# Tuning a minibinder against a Demequina DUF5666 protein

The starting design is a helical minibinder of 63 residues that rests its second and fourth helices mainly against the loops of its target, a DUF5666 domain-containing protein from Demequina.

Target sequence, possibly one domain of the protein: MRALTVTVATAAAAALAACGADGSTPEREPEAVGTATAADHGGGATRIAFEPDAGYDYFEGTTFVLDEQVSVGGTVTSASAIESGDRLEVWTGPCAESFPVQCTVEHVEVLD

Starting design: SYFQELVDHYKKNPGPEAFRKFQKVFDETKDVELFFKFRDYIKEQGRNTEVLDAFQKKYIGNQ

A model of the two together, with the target as the first chain:
């Protein structure tokens, strides 16, 4: 009677914790909030024309480039699924301060 | 003063966060003199002012 209590495949739970593969939304406030006005998925990266919300004019005219290193979350989980009209929160790294600015992108959250 | 607050924030986090702080203050006060003081400060630091120049054209005009 002892053999059936210990050897049961309880280990499966630990391996299945891989569900944490989703990119996490950064805990800090996003650098940019606005709307995708165009999305171009050609050329190995997604290029998103961005219209900032009021208060985010730093990003006026910016195109965000999302390569394979950029995490995407929210209503979609892939840069290739982002479409014109999508509401975005964008976390950036360093920006070249031309006009428009050119920023590295760390994470994009797609809202509703 | 608002100017000193903007400078202090800029020194800690130049870039989008500093600009957003400026924009919040400008939206509340409409203080054009403050805008030019901040823009001149950025220029004195040797930084590009193209983002502020675009903001000026959109909200202040060519004065």
């Amino acid at each position: 009677m002892r053999a059936l209590t210990v050897t049961v495949a309880t280990a499966a739970a630990a391996a299945l914790a891989a569900c944490g593969a989703d990119g996490s939304t950064p805990e800090r406030e996003p650098e940019a909030v606005g709307t995708a006005t165009a999305a171009d998925h050609g050329g190995g990266a997604t290029r998103i024309a961005f219209e900032p919300d009021a208060g985010y004019d730093y990003f006026e005219g910016t195109t965000f480039v999302l390569d394979e290193q950029v995490s995407v979350g929210g209503t979609v989980t892939s840069a290739s699924a982002i479409e014109s009209g999508d509401r975005l929160e964008v976390w950036t790294g360093p920006c070249a301060e031309s006009f428009p600015v050119q920023c590295t992108v760390e994470h994009v959250e797609v809202l509703d | 003063s608002y100017f000193q607050e903007l400078v202090d924030h800029y020194k800690k986090n130049p870039g989008p966060e500093a600009f957003r702080k400026f924009q919040k203050v400008f939206d509340e006060t409409k203080d054009v003199e403050l805008f030019f003081k901040f823009r001149d400060y950025i220029k004195e630091q040797g930084r590009n002012t193209e983002v502020l120049d675009a903001f000026q054209k959109k909200y202040i005009g060519n004065q």

On binder helix 2, Pro16, Phe19, Arg20 and Gln23 cover the target loop from Gly55 to Phe59. Helix 4 meets target Tyr58 and Phe99, while binder Arg47 and Lys58 form salt bridges with nearby acidic side chains. All structures and outcomes here are computed predictions, untested by experiment.

## Step 1: F19L

Problem: What happens when leucine replaces phenylalanine in helix 2?

Solution: Predicted affinity decreases sharply. Phe19 lies against target Asp57 and Tyr58, whereas the mutant has no reliably modelled binding position. Leucine probably cannot replace the ring's broad surface.

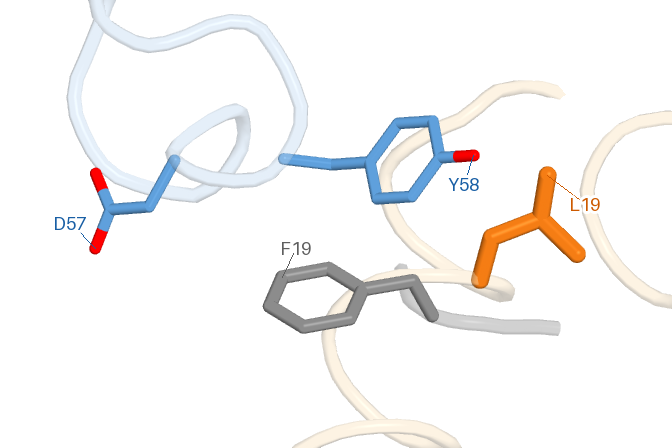
F19L beside target Asp57 and Tyr58, with the old side chain gray, the new one orange and target residues blue. Dashes in these pictures mark polar contacts in a single prediction; the description keeps to bonds found in a majority of the models.

## Step 2: E17R

Problem: How does a charge reversal on helix 2 fare?

Solution: It ranks better and becomes the baseline. Glu17 has no lasting target contact, but Arg17 forms a salt bridge with target Glu31 and a hydrogen bond to the Glu29 backbone. These apparently outweigh repulsion from target Arg28.

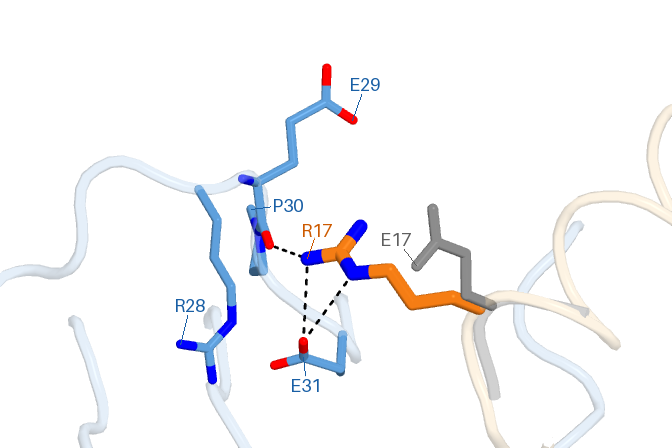
E17R with target Arg28, Glu29, Pro30 and Glu31.

## Step 3: A54Y

Problem: What does a bulkier residue do on helix 4?

Solution: The predicted effect is negative. Tyr54 keeps alanine's contact with target Phe99 and adds Glu60, but binder Tyr59 stops packing against target Asp57, and binder Arg20 against target Gly55. The ring may shift the overall fit.

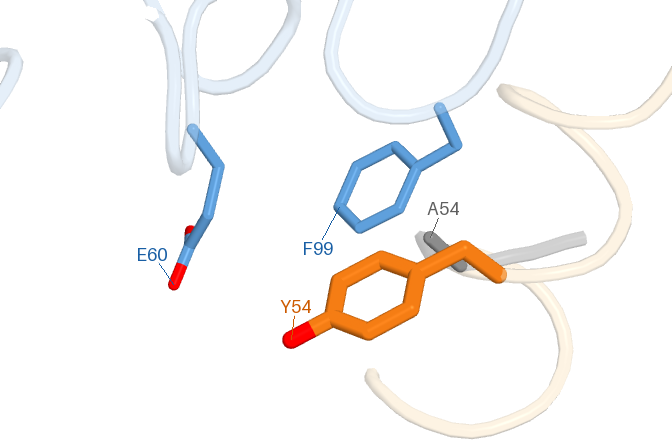
A54Y near target Glu60 and Phe99.

## Step 4: P16R/R17E/Q45H

Problem: How do two mutations in helix 2 combine with one in helix 3?

Solution: The variant ranks far worse and cannot be placed with confidence. It replaces Pro16, which nestles against target Tyr58 and Phe59, and undoes step 2. Gln45 has no stable target contact, so the other two are likelier causes, though this step cannot separate them.

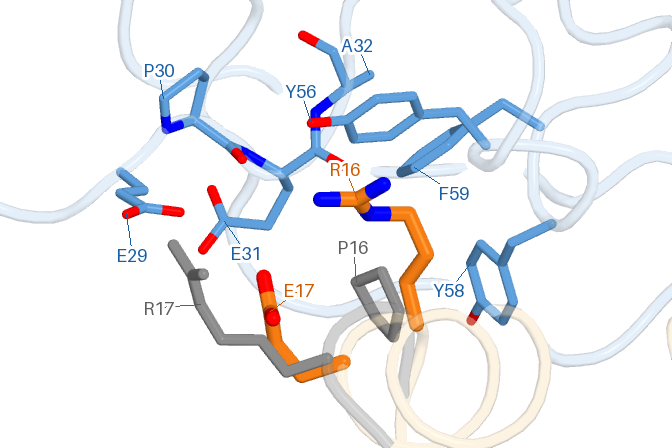
P16R/R17E overlaid on the earlier pose, near target Glu29, Glu31, Tyr58 and Phe59.

## Step 5: E50D

Problem: Does shortening an acidic side chain on helix 4 matter?

Solution: Predicted affinity is about unchanged, and Glu50 stays. It touches target Ser98 and hydrogen-bonds to the Phe99 backbone, while Asp50 only grazes that loop. Those contacts seem to contribute little.

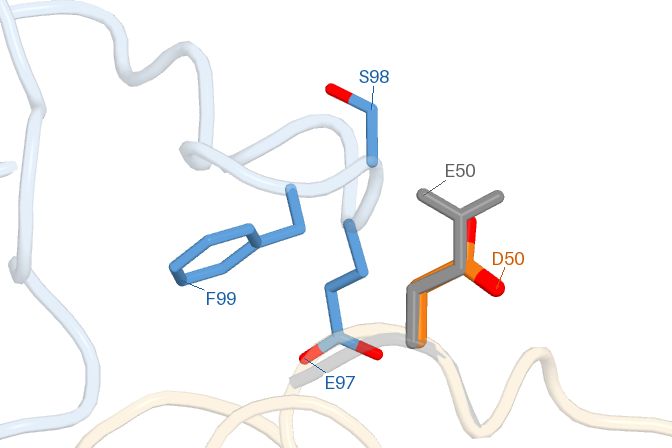
E50D beside target Glu97, Ser98 and Phe99.

## Step 6: F38Y

Problem: What comes of adding a hydroxyl to a helix 3 ring?

Solution: The mutant is expected to be a stronger binder and becomes the baseline. Neither residue steadily touches the target, so the contacts do not explain the gain.

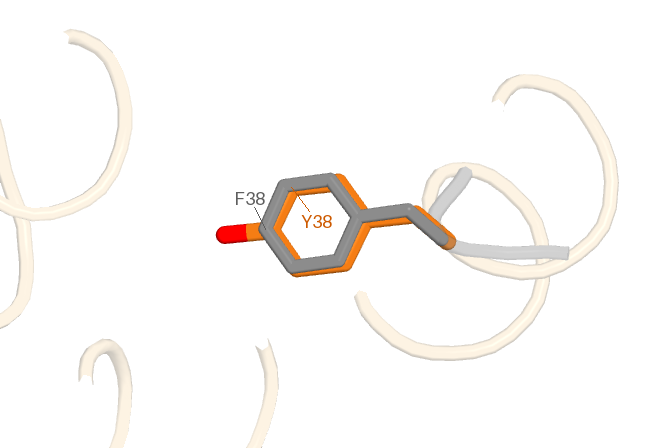
F38Y, with no target residue close enough to draw.

## Step 7: H9F/G15P/V32P

Problem: What follows from a phenylalanine in helix 1 and prolines in helices 2 and 3?

Solution: The predicted effect is neutral, and the baseline stands. Pro15 settles against target Tyr58 and Glu97, which Gly15 only brushes, while binder positions 9 and 32 form no persistent target contacts. The effects could be small or could cancel.

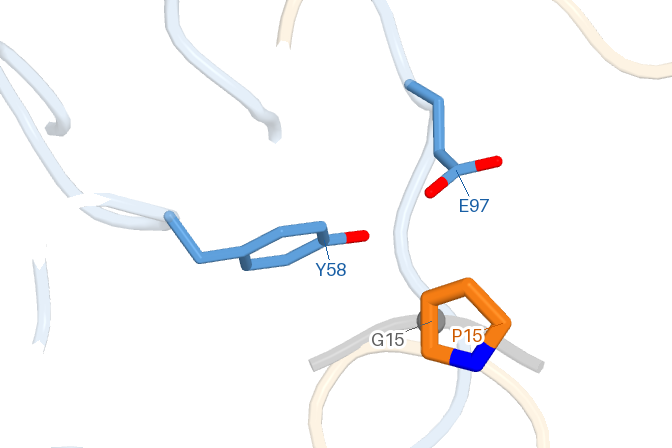
G15P with target Tyr58 and Glu97.

## Step 8: F55Q

Problem: How does glutamine compare with phenylalanine in helix 4?

Solution: It ranks far worse. Phe55 hardly reaches target Asp57, while Gln55 hydrogen-bonds to that residue's backbone and to target Glu60. Yet contacts elsewhere disappear, including binder Arg20's hydrogen bond to target Tyr56. The ring may support the binder's own packing.

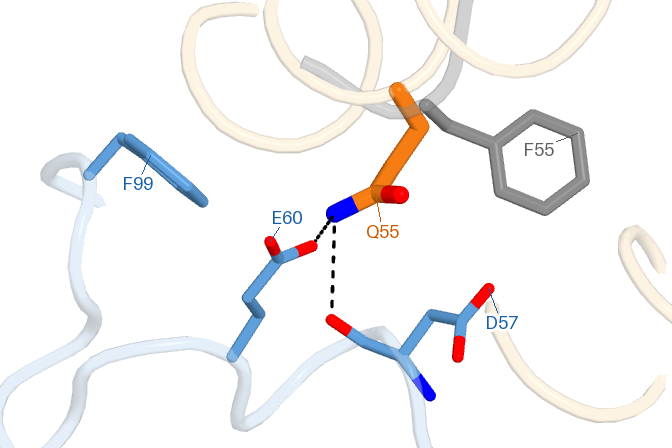
F55Q near target Asp57, Glu60 and Phe99.

## Step 9: F19N

Problem: What does a small polar residue do at binder position 19?

Solution: The predicted effect is strongly negative. Without the ring that rests on target Asp57 and Tyr58, no dependable complex emerges. As with leucine, lost aromatic surface is a plausible cause.

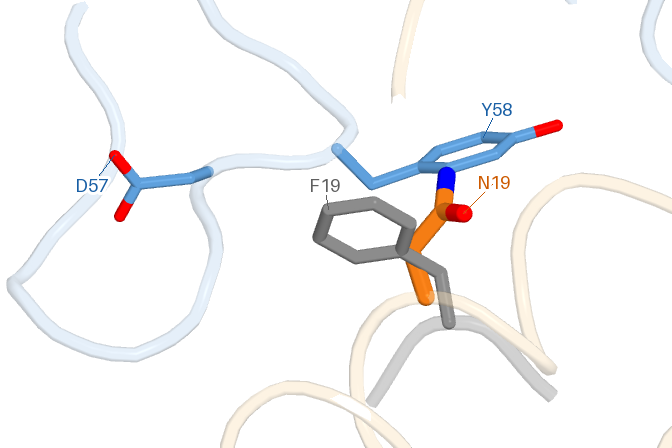
F19N overlaid on the earlier pose, beside target Asp57 and Tyr58.

## Step 10: A18S

Problem: Does serine in place of alanine on helix 2 make a difference?

Solution: The design ranks about the same, so Ala18 stays. Neither side chain engages the target consistently, which fits the result.

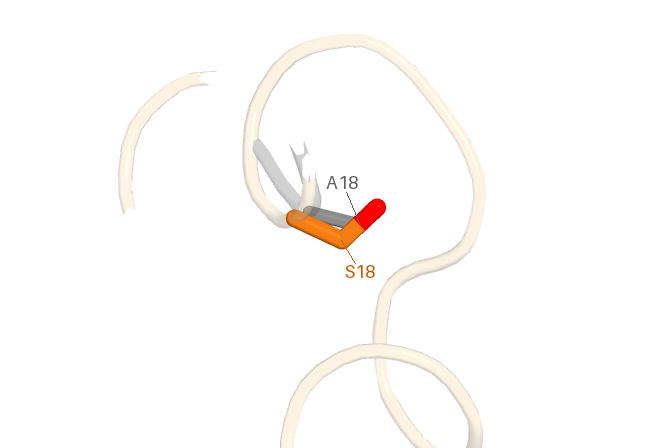
A18S, with no target residue within drawing range.

## Step 11: G15P/K21Y/L52F

Problem: How does Pro15 fare alongside new aromatics in helices 2 and 4?

Solution: Predicted affinity increases, and all three mutations enter the baseline. Pro15 again turns glycine's glancing contact into packing against target Tyr58 and Glu97. Binder positions 21 and 52 have no steady target partners before or after. G15P also appears in neutral step 7, and no single mutation can take the credit.

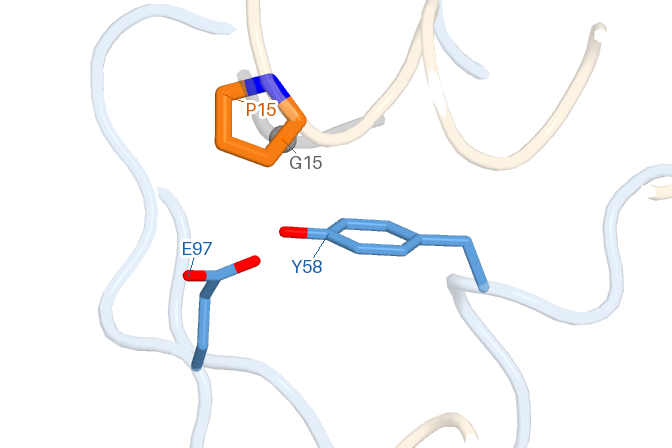
G15P beside target Tyr58 and Glu97.

## Step 12: R20L

Problem: What if leucine replaces this helix 2 arginine?

Solution: A weaker binder is expected. Leu20 still leans on target Tyr56 and also reaches Glu31, but it lacks arginine's hydrogen bonds to target Tyr56 and the Gly55 backbone. Packing alone apparently does not compensate.

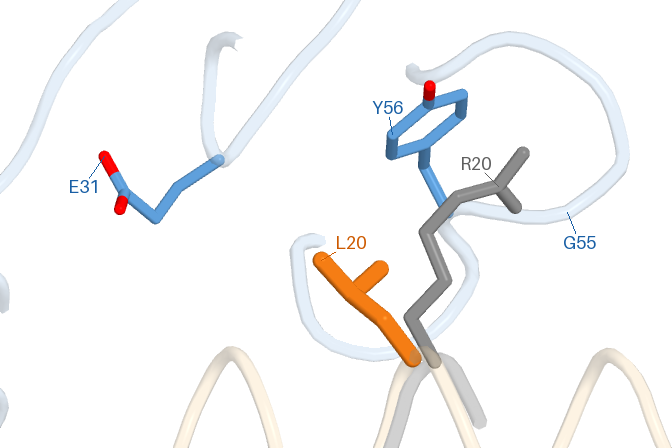
R20L with target Glu31, Gly55 and Tyr56.

## Step 13: R17W

Problem: How does tryptophan perform at binder position 17?

Solution: Predicted affinity decreases steeply, and the binding position becomes uncertain. Tryptophan cannot reproduce arginine's salt bridge with target Glu31. The original Glu17 lacks that bridge too and still docks, so the ring's bulk may add to the damage.

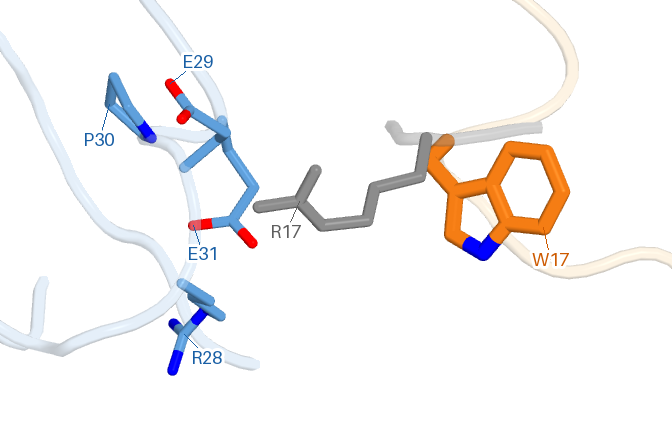
R17W overlaid on the earlier pose, near target Arg28 through Glu31.

## Step 14: P16F/R20F/N48A

Problem: What do two phenylalanines on helix 2 and an alanine in a loop bring?

Solution: The combination ranks far worse, with no trustworthy bound arrangement. It removes three contributors: Pro16 against target Tyr58 and Phe59, Arg20 with its hydrogen bonds, and Asn48 against target Glu97. Their shares of the loss are unknown.

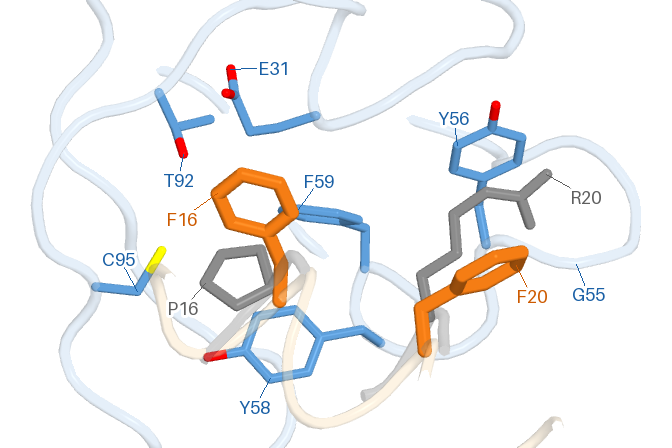
P16F/R20F with target residues including Glu31, Tyr56, Tyr58 and Phe59.

## Step 15: F55D

Problem: What is the effect of a negative charge at binder position 55?

Solution: This is expected to be a much weaker binder, and its placement is unresolved. Asp55 could repel target Asp57, which Phe55 skims. Since neutral glutamine also fares badly, losing the hydrophobic ring is the likelier shared cause.

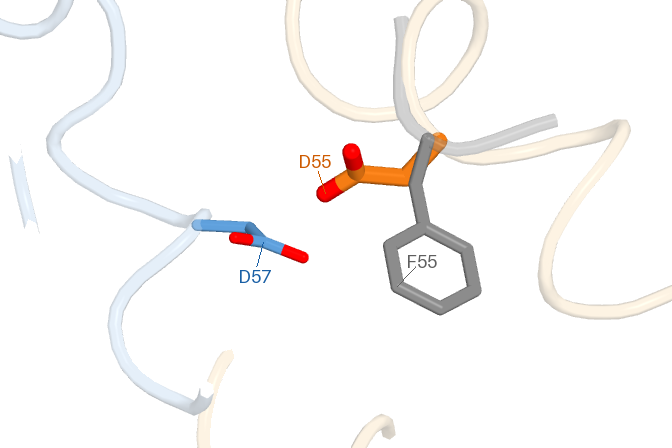
F55D beside target Asp57.

## Step 16: P16R

Problem: How does this helix 2 mutation behave alone?

Solution: The predicted effect is large and negative, with no convincing docked structure. Compact Pro16 fits against target Glu31, Tyr58 and Phe59, where a long, charged arginine probably lacks room. This mutation could be enough to explain step 4.

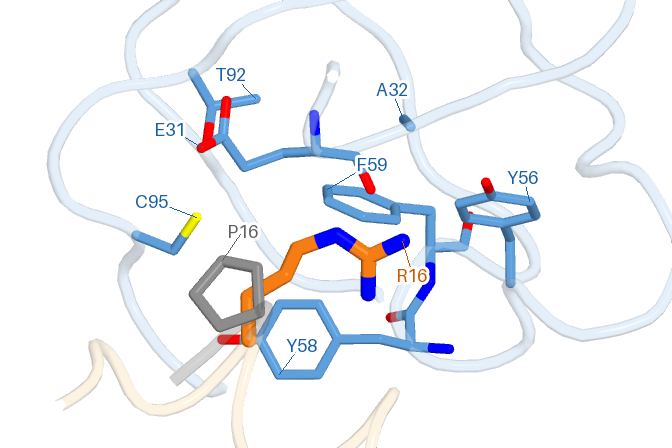
P16R overlaid on the earlier pose, among target residues including Glu31, Tyr58 and Phe59.

## The final design: G15P/E17R/K21Y/F38Y/L52F

The best design comes from step 11, carries the mutations of steps 2 and 6, and ranks far better than the start, with a confidently predicted interface.

Final sequence: SYFQELVDHYKKNPPPRAFRYFQKVFDETKDVELFFKYRDYIKEQGRNTEVFDAFQKKYIGNQ

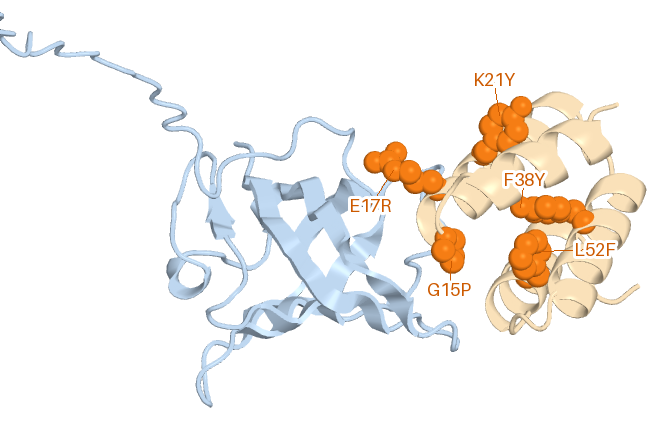
The final complex, with the target pale blue, the binder pale orange and side chains that differ from the start as orange spheres.

## What this target wants

The site mixes aromatic rings with acidic side chains. Around target Tyr58, the predictions favor a compact proline at binder position 16 and phenylalanine at 19. Pro15 extends that patch, though its benefit appears only together with Tyr21 and Phe52.

They also favor arginine at binder positions 17 and 20, the first pairing with target Glu31 and the second hydrogen-bonding to target Gly55 and Tyr56. Binder Gln23, Arg47, Lys58 and Tyr59 supply polar partners for target Asp57, Glu60 and Glu97, although no step tests them. Binder Tyr38 and Phe55 are preferred despite little or no target contact.

On the binder, the predictions argue against large side chains at 16 and 54, tryptophan at 17, leucine at 20, smaller residues at 19 and polar ones at 55, even when the replacement makes new contacts.